Side-chain requirements of a nanobody designed against YgaV

The target was YgaV, a putative helix-turn-helix transcriptional regulator from Bacillota. Its sequence, possibly a single domain of the protein, was: MEQKSRQIAKLLRVLANEYRLLILCELIKEPKTVGALGEKINSISQPALSQHLSLLKAHGILDSSKSGQSVTYFLADSRVREIIALLKEHYCEQDE

The site spanned the target's β-strands and the adjoining loops and helices, a surface mixing nonpolar, polar and charged groups. The starting nanobody was: QVQLVESGGGLVQTGDSLRLSCAASGRTSSIYQMGWFRQAPGKERELVAAIDLLGGRTYYADFAKGRFTISRDNAKNMLYLRMSSLKPEDTAVYYCAAVAYDPSRGPYGASMYWGQGTQVTVSS

Residues are numbered sequentially along each chain, not by an antibody scheme. All structures and binding outcomes were computed predictions, and none was measured. Each design made one edit to the parent sequence, the best obtained up to that point.

The first design changed G to R at position 109, in CDR3, and predicted affinity increased. The glycine had only grazed target A76. The arginine lay against target G60 and A76, hydrogen bonded to their backbones and formed a salt bridge with D77. Its length and charge probably let it reach partners unavailable to glycine, and the edit was carried forward.

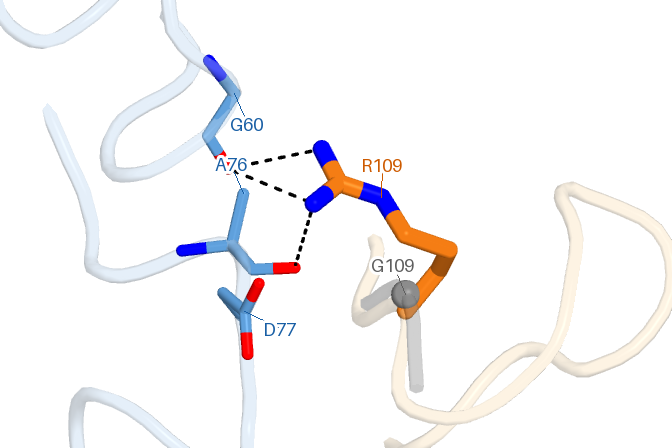
G to R at position 109, with the old side chain in gray, the new one in orange and target G60, A76 and D77 in blue. Each close-up shows one of several predicted models, with close polar atoms joined by dashes; the text goes by what most predictions agree on, which may be fewer bonds.

With M to F at position 112, also in CDR3, predicted affinity was lower. The methionine had nestled among target P31, S65, T72 and F74. Phenylalanine lost T72, while binder R45 and V99 lost their packing against target S67 and F74, respectively. A rigid ring may have fitted less well than a flexible chain.

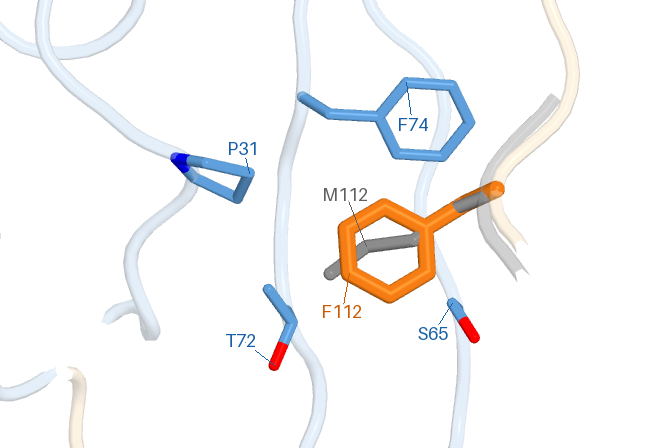
M to F at position 112, with target P31, S65, T72 and F74.

The neighbouring edit, S to L at position 111, was expected to reduce affinity. Both residues merely brushed target F74, so the added bulk gained no packing, and binder R109 ceased to rest against target A76.

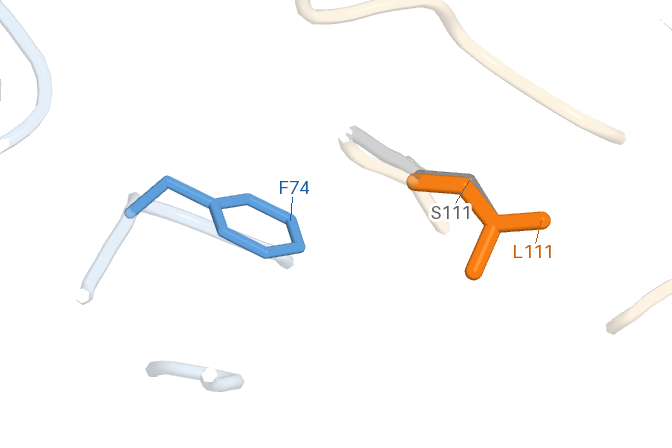
S to L at position 111, beside target F74.

Changing M to W at position 112 decreased predicted affinity sharply. The complex could no longer be modelled with confidence, so the new contacts were unknown. Tryptophan was plausibly too large for the space methionine had occupied among target P31, S65, T72 and F74.

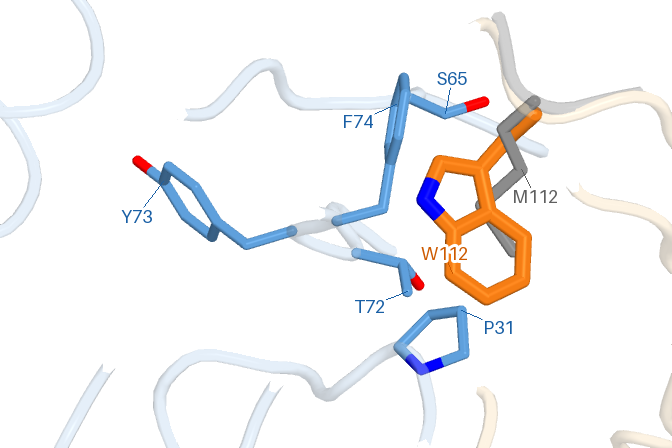
M to W at position 112, overlaid on the parent's pose, with target P31, S65, T72, Y73 and F74.

Predicted affinity was lower after the CDR3 edit Y to T at position 108. Like tyrosine, threonine contacted target R79 and paired its backbone with that of S78, but a further hydrogen bond from its backbone to S78 disappeared. The β-branched residue may have shifted the main chain, and a new salt bridge between binder R109 and target D63 evidently did not compensate.

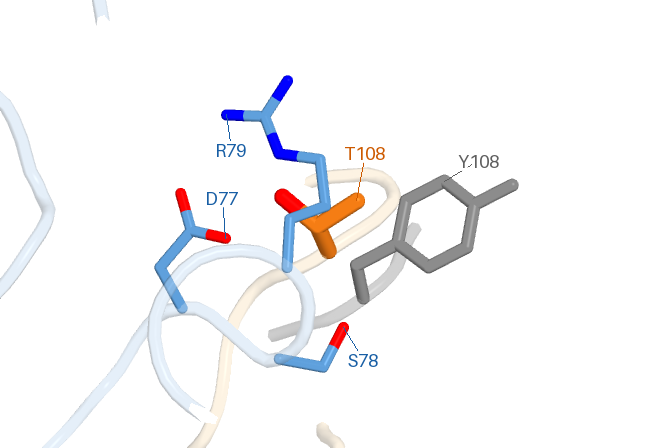
Y to T at position 108, with target D77, S78 and R79.

In CDR2, D to S at position 52 was expected to reduce affinity. The aspartate had formed a salt bridge with target R81, whereas serine found no consistent partner. Binder Y101 gained a hydrogen bond to R81, apparently a poor substitute for the charge pair.

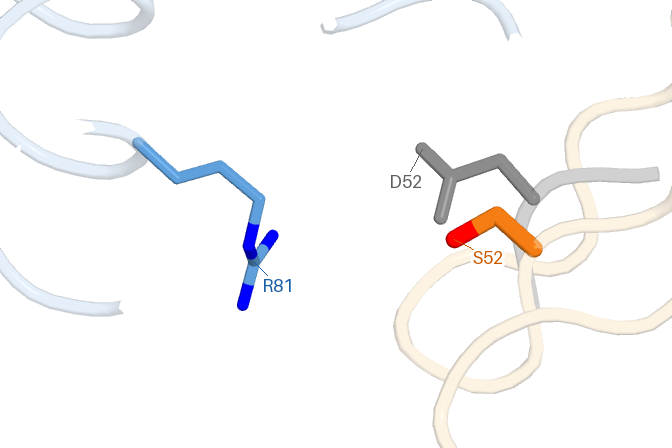
D to S at position 52, beside target R81.

In CDR1, Q to E at position 33 left predicted affinity about the same. Glutamine had hydrogen bonded to the backbones of target I28 and K29, while glutamate only skimmed I28 through P31. Binder R45 also lost a backbone hydrogen bond to target S70. These bonds seemed to contribute little, and the parent sequence was retained.

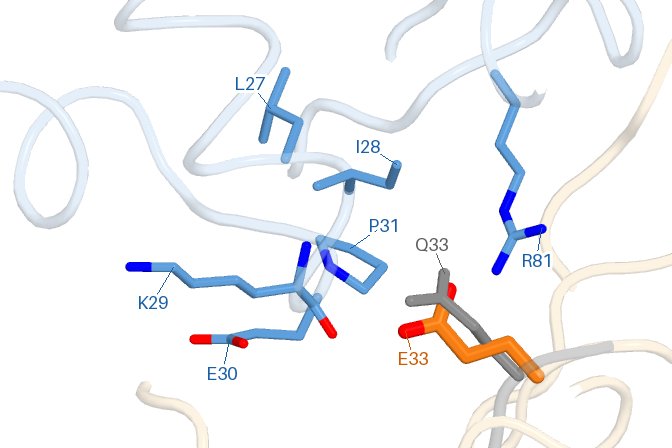
Q to E at position 33, with target L27 through P31 and R81.

Predicted affinity decreased with R to Y at position 57, in CDR2. A salt bridge to target E93 gave way to packing against target K29, suggesting that a positive charge near the acidic C-terminus was worth more than the aromatic contact.

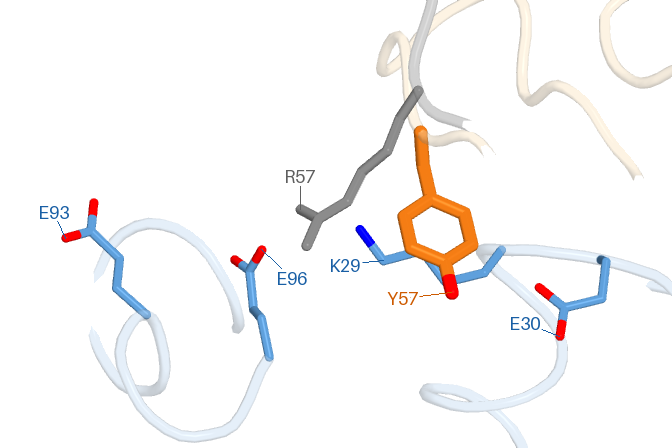
R to Y at position 57, with target K29, E30, E93 and E96.

The CDR3 edit A to L at position 110 was expected to enhance affinity. Leucine preserved alanine's backbone hydrogen bond and packing with target A76 and extended the packing to S78. The larger nonpolar surface apparently outweighed losses elsewhere: the hydrogen bonds from binder Y32 and Q33 to the backbones of target L75 and I28, and the contact of binder V99 with target F74. L110 joined R109 in the parent sequence.

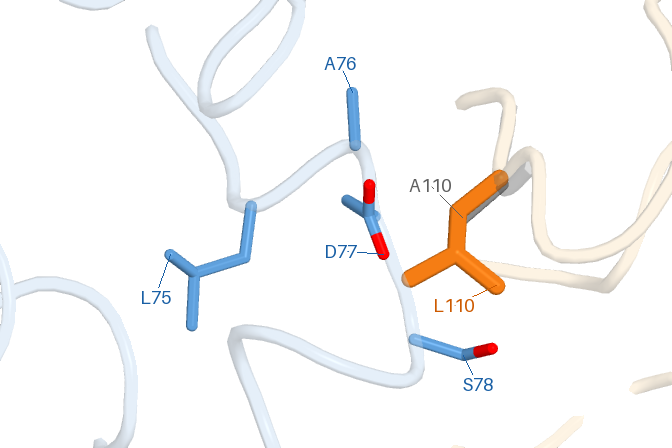
A to L at position 110, with target L75, A76, D77 and S78.

On this background, M to F at position 112 again decreased predicted affinity. As before, the ring lost target T72, and binder R45 lost its packing against target S67. New contacts of binder F37 with target T72 and binder L110 with target D77 did not rescue the design, which pointed to a poor fit of the ring itself.

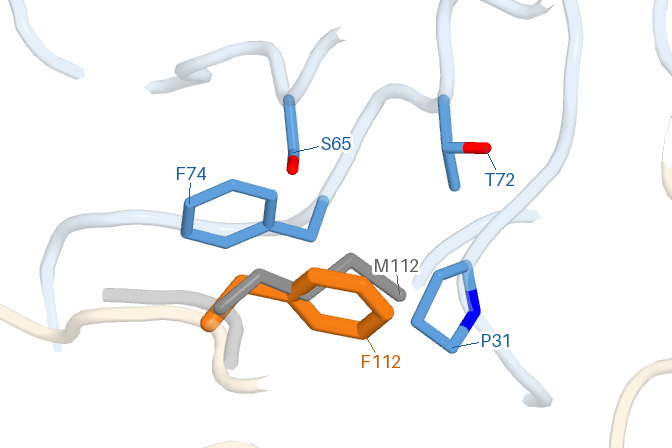
M to F at position 112, with target P31, S65, T72 and F74.

Predicted affinity was essentially unchanged by Y to K at position 108, and the edit was not kept. Lysine reproduced tyrosine's backbone hydrogen bonds to target S78 and its packing against R79. Taken with the threonine result, this suggested that backbone geometry mattered more here than an aromatic ring.

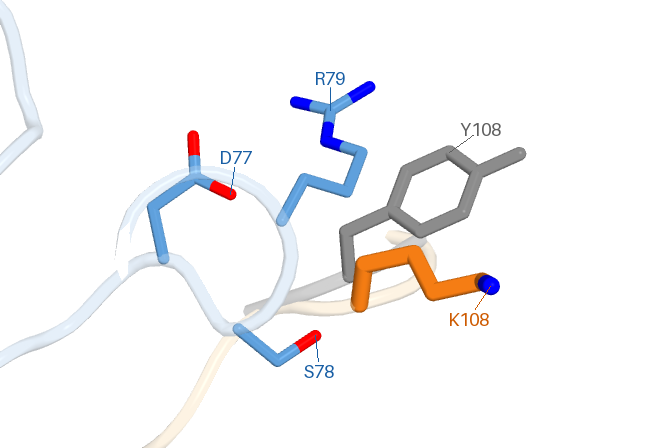
Y to K at position 108, with target D77, S78 and R79.

With M to Q at position 112, predicted affinity was far lower. Glutamine still lay against target P31, S65 and F74 and replaced packing against T72 with a hydrogen bond, while binder L110 gained contact with target D77. The contacts alone did not explain so large a loss; burying a polar amide in place of a nonpolar thioether may have been costly.

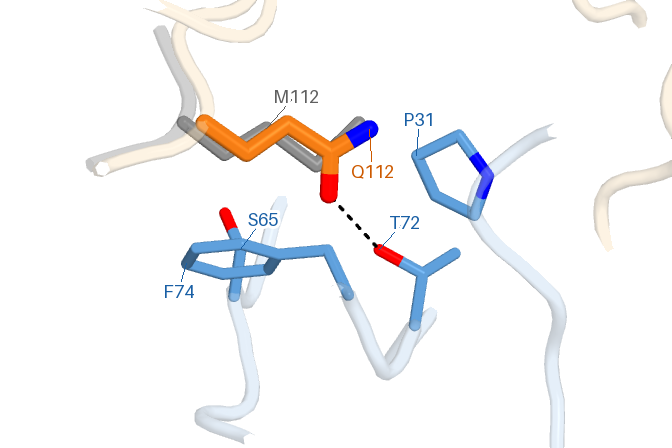
M to Q at position 112, with target P31, S65, T72 and F74.

Changing Y to N at position 101, in CDR3, made little difference to predicted affinity. Tyrosine had rested against target S78, and asparagine made no lasting contact. Binder Q33 regained its hydrogen bond to target I28, and binder V99 its contact with target F74, perhaps offsetting the loss. The parent sequence stood.

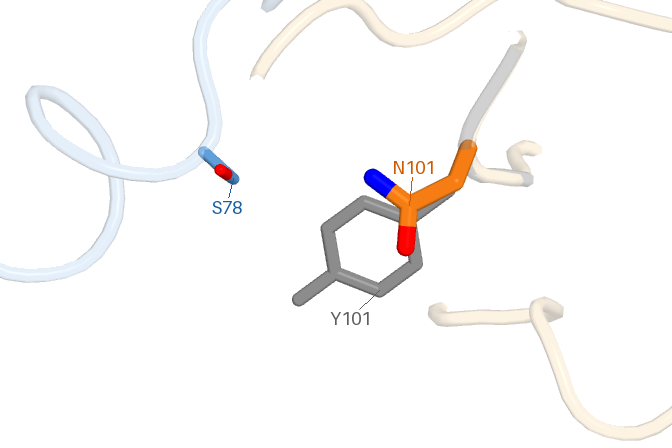
Y to N at position 101, beside target S78.

The edit L to R at position 110 was expected to reduce affinity greatly. Leucine had fitted against target A76 and S78, but no reliable arrangement of the complex emerged with arginine. A long, charged side chain may have been incompatible with the close approach of the two backbones there.

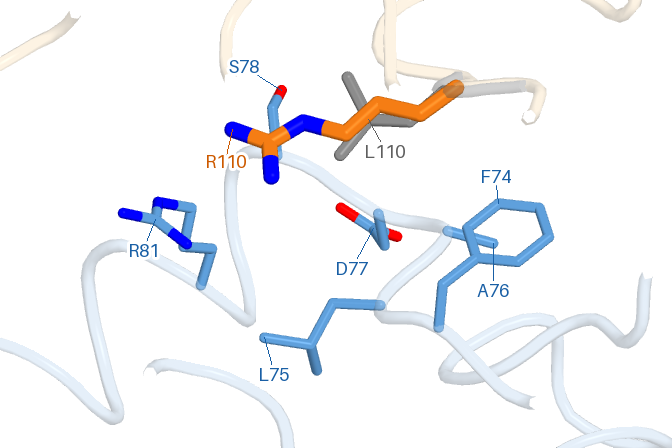
L to R at position 110, with target F74 through S78 and R81.

After Y to T at position 101, predicted affinity stayed about level, and the edit was not adopted. Contact with target S78 again vanished, while binder L110 gained contact with target D77. Both replacements thus implied that the tyrosine's packing was dispensable.

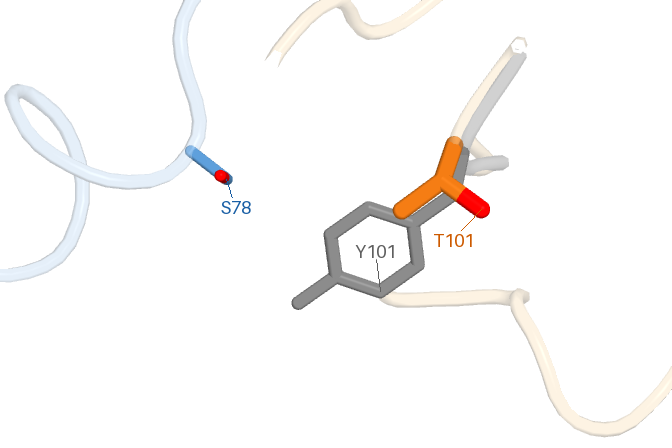
Y to T at position 101, beside target S78.

Predicted affinity decreased with R to H at position 109. Histidine made only glancing contact with target D63 and A76, giving up arginine's hydrogen bonds to G60 and A76 and its salt bridge with D77. Shorter and mostly uncharged, it presumably could not serve the same partners.

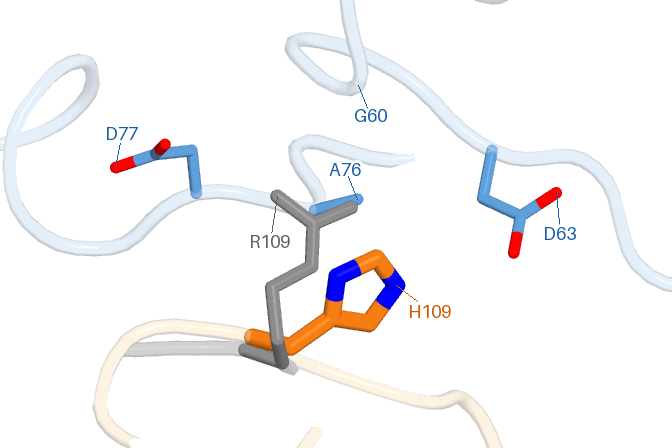
R to H at position 109, with target G60, D63, A76 and D77.

With Q to W at position 33, predicted affinity was higher. Glutamine's hydrogen bond to the backbone of target K29 was exchanged for packing against E30 and P31. Binder F37 and Y59 lost their contacts with target P31 and K29, but the broad indole probably covered this loop better, as aromatic rings often sit favorably against proline. The edit entered the parent sequence.

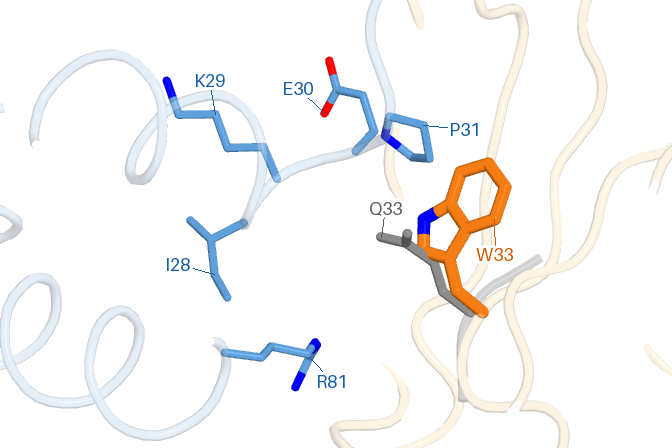
Q to W at position 33, with target I28 through P31 and R81.

Changing W to V at position 33 decreased predicted affinity steeply. Valine lost the packing against target E30 and P31 and scarcely reached K29, so it was probably too small to cover the loop. Binder F37 gained contacts with target P31 and T72. Binder R45 lost its hydrogen bond to the backbone of target S67 and traded packing against S70 for a hydrogen bond.

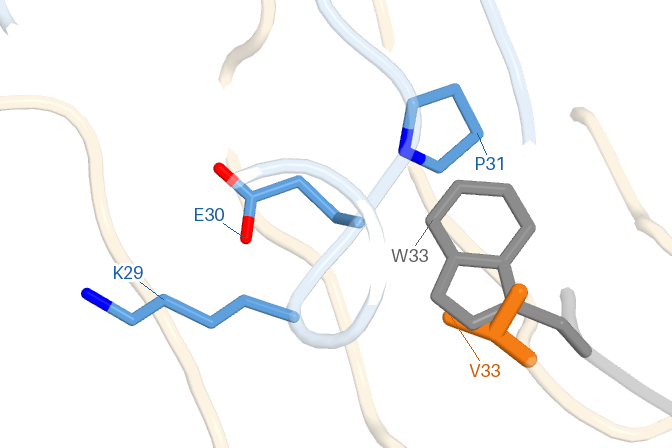
W to V at position 33, with target K29, E30 and P31.

The best design combined G to R at position 109, A to L at position 110 and Q to W at position 33. Its interface was confidently modelled, and its predicted affinity was far higher than that of the starting nanobody. Its sequence was: QVQLVESGGGLVQTGDSLRLSCAASGRTSSIYWMGWFRQAPGKERELVAAIDLLGGRTYYADFAKGRFTISRDNAKNMLYLRMSSLKPEDTAVYYCAAVAYDPSRGPYRLSMYWGQGTQVTVSS

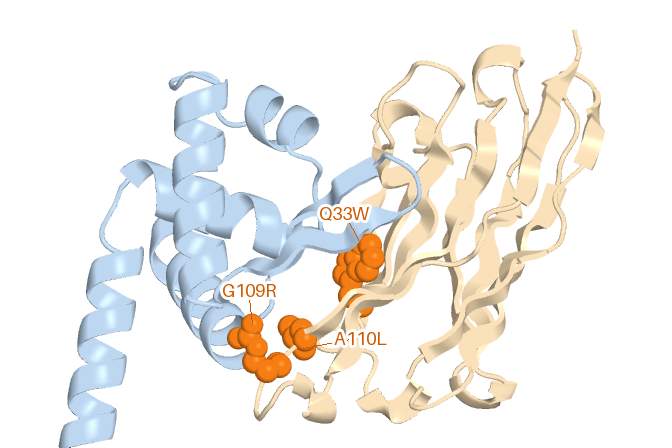
The final complex, with the target in pale blue, the binder in pale orange and side chains differing from the start as orange spheres.

Overall, the predictions favored an interface centred on CDR3, with the backbones of binder positions 108 and 110 bonded to those of target S78 and A76. Position 108 accepted tyrosine or lysine, 109 favored an arginine long enough to reach target G60 and D77, and 110 favored nonpolar leucine. Position 112 did best with flexible, nonpolar methionine among target P31, S65, T72 and F74, and position 33 with a large aromatic group over target E30 and P31. Binder R105 paired with target D63, and framework residues E44, R45, L47 and W114 completed the interface, although none of these was varied.

The predictions disfavored aromatic or polar replacements at binder position 112, arginine at 110, histidine at 109, threonine at 108, leucine at 111 and valine at 33. They also favored keeping binder D52 and R57, although their salt bridges were not among the final design's contacts. Position 101 tolerated smaller polar residues with little predicted cost.